Researcher: The target is the anti-sigma F factor antagonist from Clostridia.

Its sequence is: MAYGEKYLPVNLFGGVFILQVFFSQEGPVLIARIKGEVDLSTAERLRQELEASLDHARAHLLYLDLEGVSFMDSSGLGVILGRYRRLSQKGGKVVICRPQPQVRRLLDLSGLSKIIDIVGEEPEEYLQKGGRG

The starting design, an 80-residue minibinder, is: MSFPERMKKIIKEVRDDGPEDPDDPDTNDEFDFILARVFLIGFKQQGHDFDEIRKLLYEYFPDDYVREAFERFIEELERQ

Modelled complex:
Amino acid sequence: MAYGEKYLPVNLFGGVFILQVFFSQEGPVLIARIKGEVDLSTAERLRQELEASLDHARAHLLYLDLEGVSFMDSSGLGVILGRYRRLSQKGGKVVICRPQPQVRRLLDLSGLSKIIDIVGEEPEEYLQKGGRG
Amino acid sequence: MSFPERMKKIIKEVRDDGPEDPDDPDTNDEFDFILARVFLIGFKQQGHDFDEIRKLLYEYFPDDYVREAFERFIEELERQ
């Protein structure tokens, strides 16, 4: 069995390299803007980047802007749920901003919407309206 | 890695055995139910047959309360 042969071309149009995460910080809030697809091939990298950025920023409030996420499967849900658990243990929280309809349906189906606030505003707009810290 | 091993690993990675956060709703059945739903969604997305999933889940989670929760959700997944 050759190394590197575990990835099938099923992500050809999405590509293994088409997940981008951009970070900014607004006081105690870390904003993560995610672009691309979150699936088995990208989820672990997303998890590692979120964890590293939360550690670096010493942030307990995470706003995930999902406008740029065209596809998410259960591996992406797992990443979000894990960040929710970690931040909740520190008295923090996760807020999801602007999920596309197909991603919103997945969030609702899983029940994540029952424990994580999902808002339609841009992260900075939500924060300006007194988003909870 | 077998399905039961993957499930156990994912559950451990998501759940924390550390001190409970009194403000964290994941100290109740809601978090466990959400966790189970995420895994069931994943197995459906991977093309797994729910009969296969039932066999494995009941082997590792024999509790009637857990079985009933899984069956209700599986019916919901089939309706979407």
């Amino acid at each position: 069995m050759a190394y590197g042969e575990k990835y099938l071309p099923v992500n050809l149009f999405g590509g293994v390299f088409i997940l981008q995460v951009f970070f900014s910080q607004e006081g105690p809030v870390l904003i993560a803007r995610i672009k691309g697809e979150v699936d088995l091939s990208t989820a672990e990298r997303l998890r590692q980047e979120l964890e590293a950025s939360l550690d670096h920023a010493r942030a307990h409030l995470l706003y995930l802007d999902l406008e740029g996420v065209s596809f998410m499967d259960s591996s992406g849900l797992g990443v979000i749920l894990g960040r929710y658990r970690r931040l909740s243990q520190k008295g923090g929280k996760v807020v999801i901003c602007r999920p596309q309809p197909q991603v919103r349906r997945l969030l609702d189906l899983s029940g994540l919407s029952k424990i994580i606030d999902i808002v339609g505003e841009e992260p900075e707009e939500y924060l300006q309206k007194g988003g909870r810290g | 890695m077998s399905f039961p091993e993957r499930m156990k690993k994912i559950i451990k990675e998501v759940r924390d055995d550390g001190p409970e956060d009194p403000d964290d709703p994941d100290t109740n059945d809601e978090f466990d139910f959400i966790l189970a739903r995420v895994f069931l969604i994943g197995f459906k997305q991977q093309g797994h047959d729910f009969d296969e999933i039932r066999k494995l889940l009941y082997e590792y989670f024999p509790d009637d309360y857990v079985r009933e929760a899984f069956e209700r959700f599986i019916e919901e997944l089939e309706r979407q």

What is the site like?

Modeller: It is mostly helical. The target offers nonpolar L77, L81, L109, L112 and I115, along with D73, S74, Y84 and the basic R83, R85 and K114. All structures and outcomes here are computed predictions, with no experimental check.

Researcher: What does F73->W do in the binder's helix 4?

Modeller: Predicted affinity is lower than for the starting design. Phenylalanine rests against target L109, while tryptophan finds no lasting partner, and binder E76 also leaves L109. The larger ring may fit poorly, and new helix 1 contacts with target L40 and S75 do not make up for it.

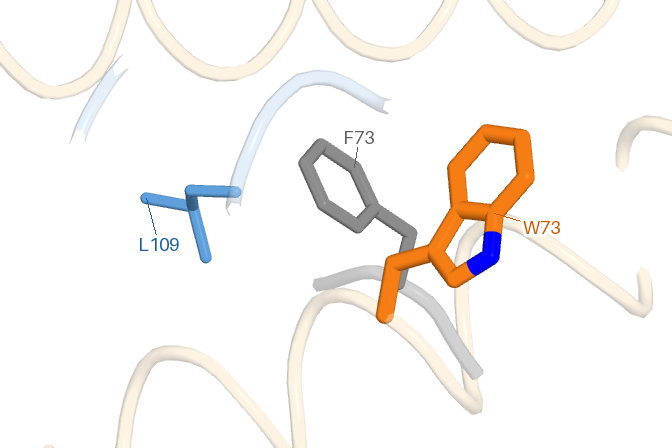
F73->W beside target L109, with the old side chain gray, the new one orange and target residues blue. Each close-up shows one of several predicted models, with close polar atoms joined by dashes; the text follows the consensus of the predictions, so the two can differ.

Researcher: And D21->M, in a binder loop?

Modeller: Predicted affinity is higher, so this variant becomes the running best. Aspartate only grazes target Q89, and methionine holds no stable contact. Elsewhere, binder V38 gains target S74, while binder I41 and E76 lose target L106 and L109, respectively. These contacts do not clearly explain the gain.

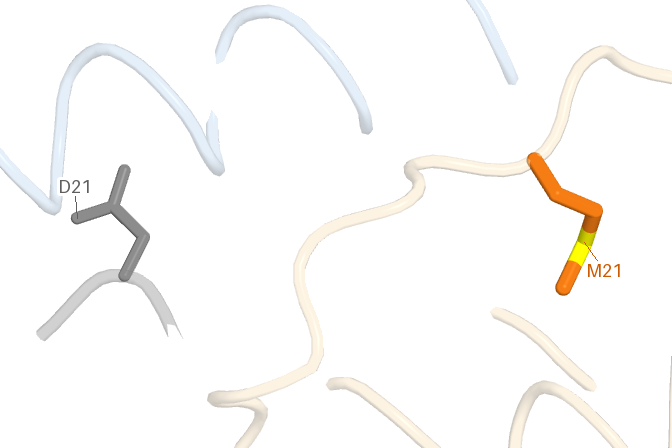
D21->M, with the old binder overlaid on the new pose.

Researcher: What about Q45->L in helix 2?

Modeller: It gives much lower predicted affinity than the running best. Glutamine lies against target D73 and hydrogen-bonds to the backbone of target S74. Leucine's side chain cannot make that bond, a plausible cause, though the variant's pose is too uncertain to interpret.

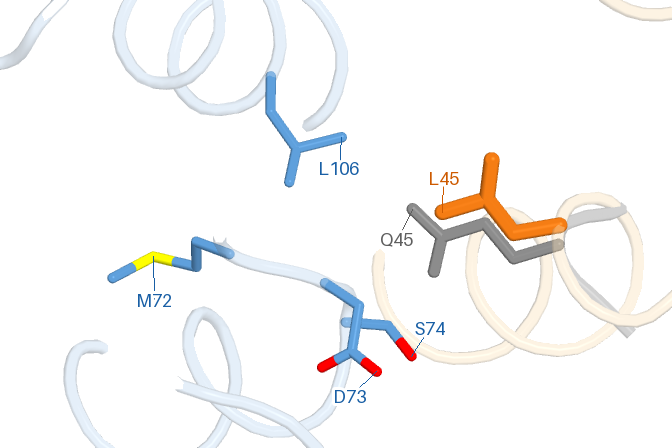
Q45->L with target M72, D73, S74 and L106.

Researcher: How does R37->K fare in the same helix?

Modeller: Predicted affinity is lower. Both side chains touch target S110 and put a positive charge near target K114, so the contacts leave the difference unexplained.

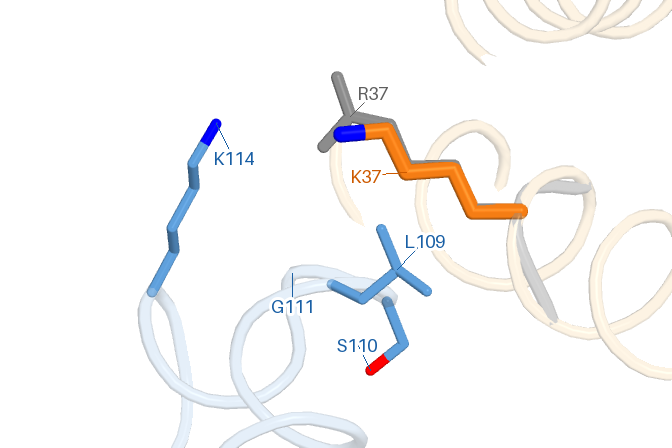
R37->K with target L109, S110, G111 and K114.

Researcher: What happens with E20->F in the loop?

Modeller: The variant has lower predicted affinity. Glutamate only brushes target R47 and G78 at this stage. Phenylalanine instead lies against target Y84, R85, S88 and Q89, with a backbone hydrogen bond to Q89, and binder M21 reaches S88 too. The loop touches more of the target, but perhaps in a less favorable arrangement.

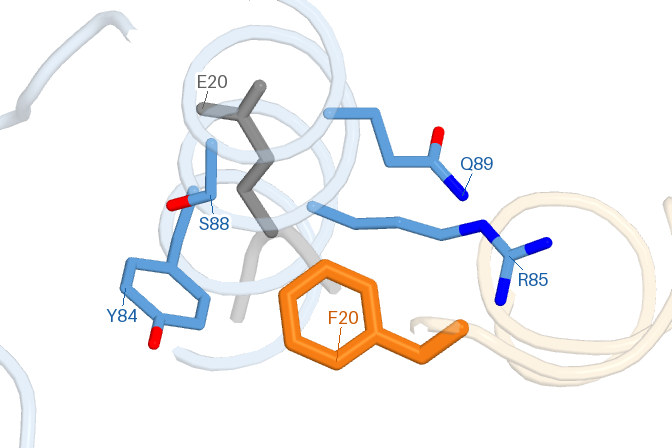
E20->F with target Y84, R85, S88 and Q89, the old binder overlaid on the new pose.

Researcher: And the loop mutation D24->E?

Modeller: Predicted affinity is essentially unchanged, and D24 stays. The longer side chain loses the salt bridge to target R85, while the backbone hydrogen bond to that residue survives. This suggests the salt bridge contributes little.

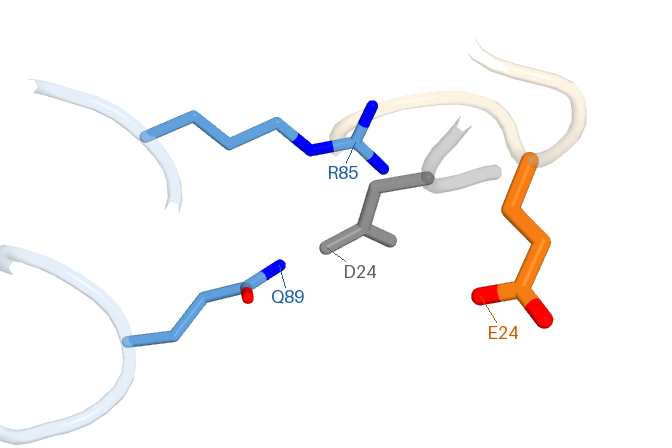
D24->E with target R85 and Q89.

Researcher: What does G18->A do, also in the loop?

Modeller: It lowers predicted affinity. Alanine meets target R85, where glycine has no persistent contact. Glycine allows backbone angles that alanine disfavors, so the cost may lie in loop shape.

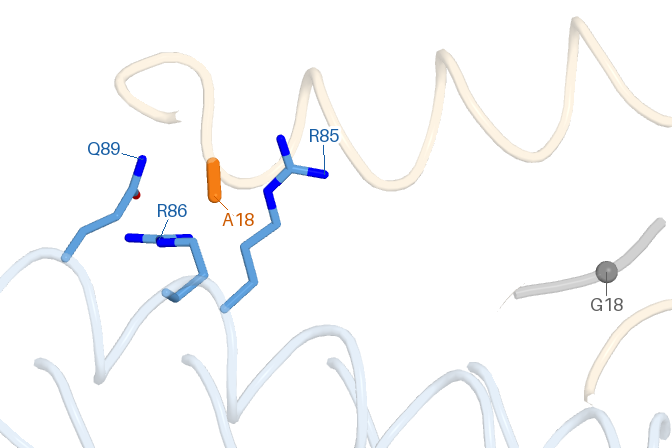
G18->A with target R85, R86 and Q89, the old binder overlaid on the new pose.

Researcher: How about Q45->S in helix 2?

Modeller: Predicted affinity comes out lower. Serine loses glutamine's hold on target D73 and S74, although binder F3 gains target L40 and binder R6 forms a salt bridge with target E44. Together with the leucine variant, this suggests the position needs both reach and hydrogen bonding.

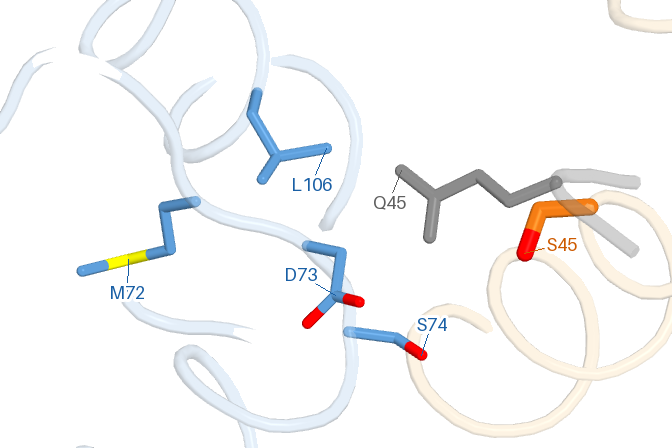
Q45->S with target M72, D73, S74 and L106.

Researcher: And V38->I, along that helix?

Modeller: This variant has higher predicted affinity and becomes the running best, carrying D21->M with it. Valine touches target S74 and L77. Isoleucine keeps those and also reaches target L81 and L112, so its extra carbon probably fills space among the leucines while preserving valine's branched shape.

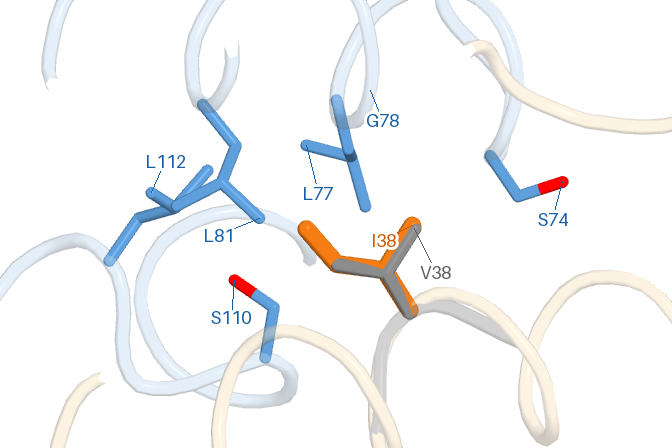
V38->I with target S74, L77, G78, L81, S110 and L112.

Researcher: What comes of Y60->N in helix 3?

Modeller: Predicted affinity is far lower than for the new running best. Neither residue steadily touches the target. Yet binder E20 loses a salt bridge to target R83, binder D26 a backbone hydrogen bond to target R85, and binder E30 its contact with target I115. Binder R37 does gain a hydrogen bond to the backbone of target L109. The tyrosine ring may support the binder's own fold.

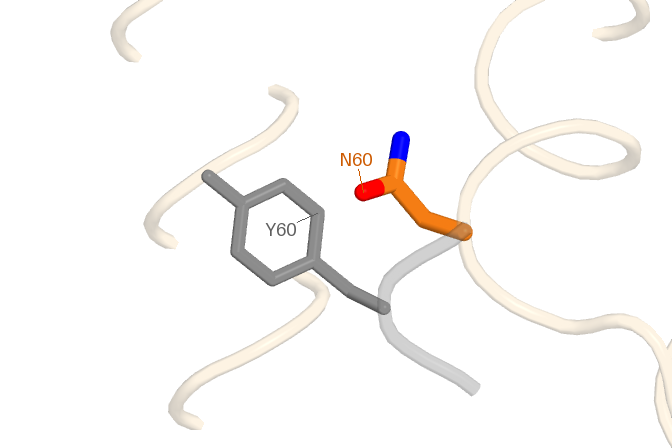
Y60->N, with no target residue near enough to draw.

Researcher: What about I10->E in helix 1?

Modeller: That makes predicted affinity much lower. Neither side chain has a stable target contact, but the same interactions of binder E20, D26 and E30 disappear. Replacing a nonpolar group with a charge may disturb the internal packing that positions them.

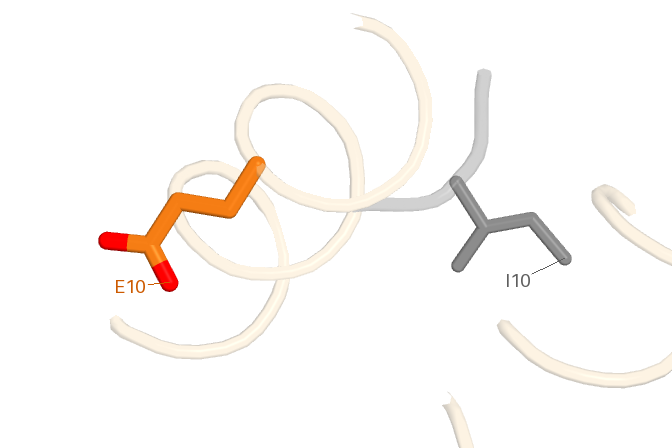
I10->E, with the old binder overlaid on the new pose.

Researcher: And D17->L in the loop?

Modeller: Predicted affinity is lower. Aspartate sits against target L40, and leucine, despite being nonpolar, does not keep that contact. Binder E20, D26 and E30 again lose their interactions, which hints at a rearranged loop.

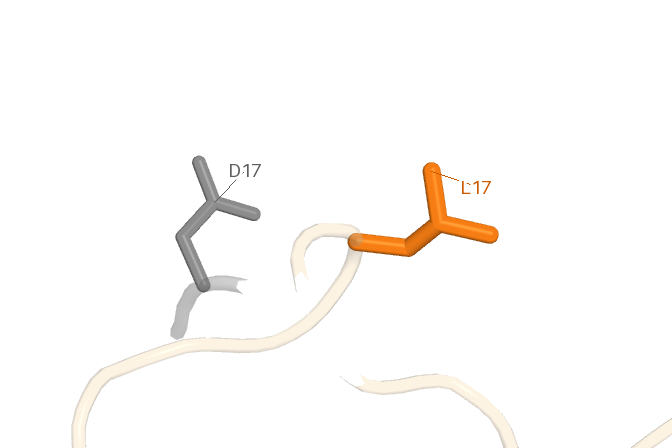
D17->L, with the old binder overlaid on the new pose.

Researcher: How does E20->D compare?

Modeller: Its predicted affinity is lower. In the running best, this loop glutamate lies along target R47 and forms the salt bridge with target R83. Aspartate has the same charge but only skims target R47 and G78, probably because it is one carbon shorter.

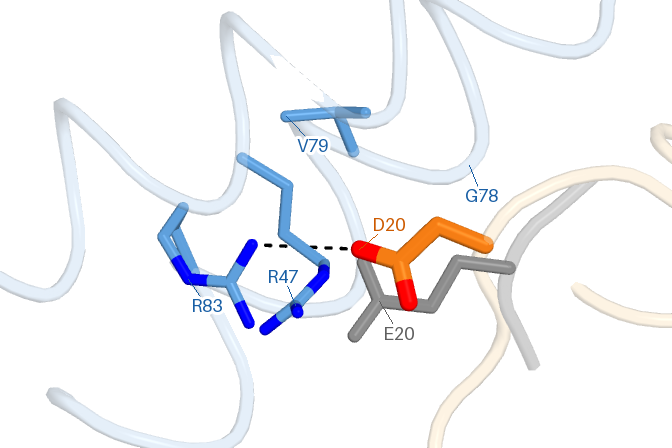
E20->D with target R47, G78, V79 and R83.

Researcher: And E20->H?

Modeller: Predicted affinity is far lower. Histidine, usually neutral, keeps neither arginine contact, and the binder shifts. Its helix 1 picks up target L40, R47 and S75, while binder D26 loses its bond to target R85 and binder I38 leaves target L112. The variants at this position suggest that both length and negative charge matter.

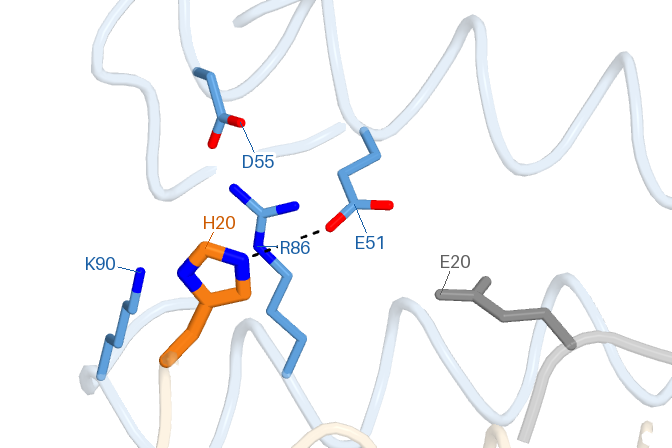
E20->H with target E51, D55, R86 and K90, the old binder overlaid on the new pose.

Researcher: What does F31->Q do in helix 2?

Modeller: The mutation lowers predicted affinity. Phenylalanine nestles against target L81, Y84 and R85. Glutamine keeps Y84 and R85, even hydrogen-bonding to R85, but gives up L81. Binder D26's bond and binder I38's contact with target L112 also go. A polar amide seems a poor substitute for the ring's nonpolar surface.

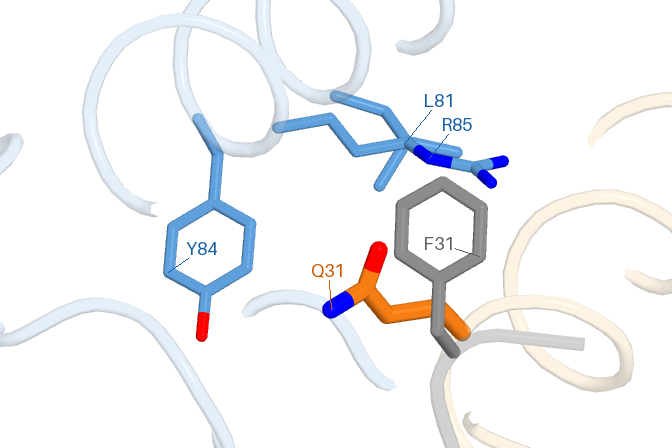
F31->Q with target L81, Y84 and R85.

Researcher: How about P19->N in the loop?

Modeller: Predicted affinity is much lower. Proline makes only glancing contact with target S74, S75 and G78, and asparagine makes nothing lasting. Binder E20 and D26 lose their bonds to target R83 and R85, so proline's rigidity may be what holds the loop in place.

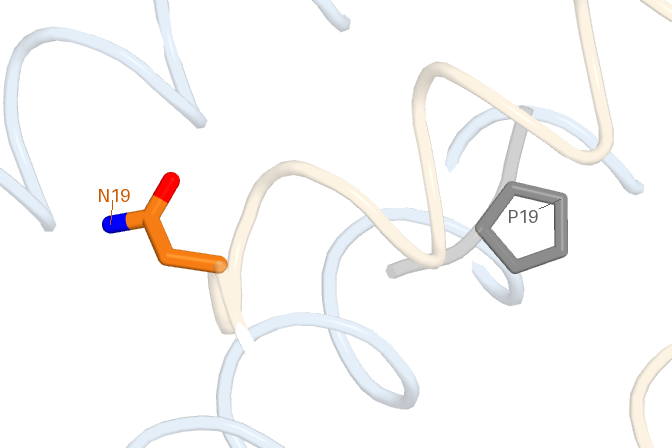
P19->N, with the old binder overlaid on the new pose.

Researcher: And F31->D in helix 2?

Modeller: Here predicted affinity is lower. Aspartate loses target L81 and scarcely reaches target Y84, R85 and I115, and the interactions of binder E20, D26 and E30 drop away. As with glutamine, lost nonpolar surface is a likely cause, despite a charge that could suit target R85.

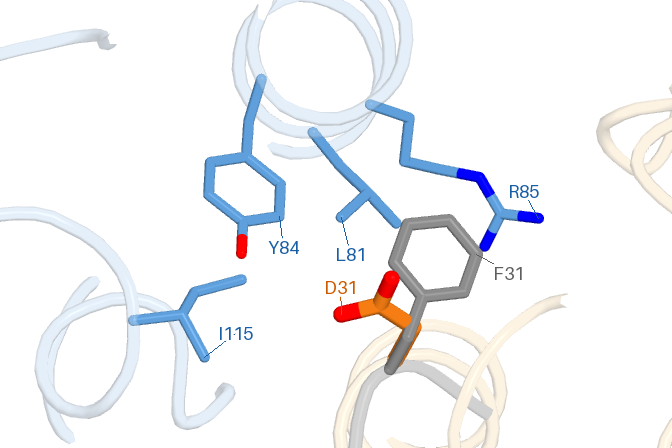
F31->D with target L81, Y84, R85 and I115.

Researcher: What happens with P19->A?

Modeller: It has far lower predicted affinity. Alanine grazes target R85 and Q89 instead of S74, S75 and G78, and binder E20, D26 and E30 lose the same interactions. Neither alanine nor asparagine constrains the backbone as proline does, which fits a role in shaping the loop.

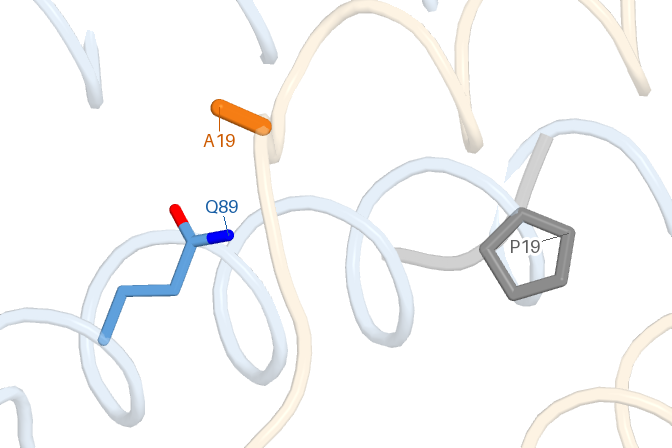
P19->A with target Q89, the old binder overlaid on the new pose.

Researcher: Which design is best overall?

Modeller: The one carrying D21->M and V38->I. Its predicted affinity is much higher than the starting design's, and its interface is modelled with confidence.

Its sequence is: MSFPERMKKIIKEVRDDGPEMPDDPDTNDEFDFILARIFLIGFKQQGHDFDEIRKLLYEYFPDDYVREAFERFIEELERQ

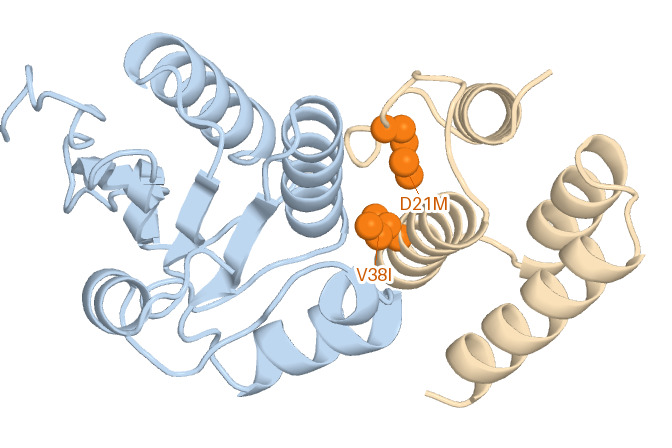
The final complex, with the target pale blue, the binder pale orange and the side chains from D21->M and V38->I as orange spheres.

Researcher: What does this target want from a binder?

Modeller: The predictions favor a nonpolar face on helix 2, with binder F31 against target L81, Y84 and R85, and binder I38 among target L77, L81 and L112. Binder I34, L35 and I41 extend that face, though no variant tests them. Around it, they favor glutamine at binder position 45 to reach the backbone of target S74, arginine over lysine at 37, and phenylalanine over tryptophan at 73, beside target L109.

In the binder's loop, they favor glutamate at 20, long enough to pair with target R83, along with D17, G18, P19 and M21. Position 24 accepts either acidic residue.

They argue against polar replacements for binder F31, shortening binder E20 or Q45, and removing their polar groups. They also favor keeping binder I10, P19 and Y60, which hardly touch the target but probably position the residues that do.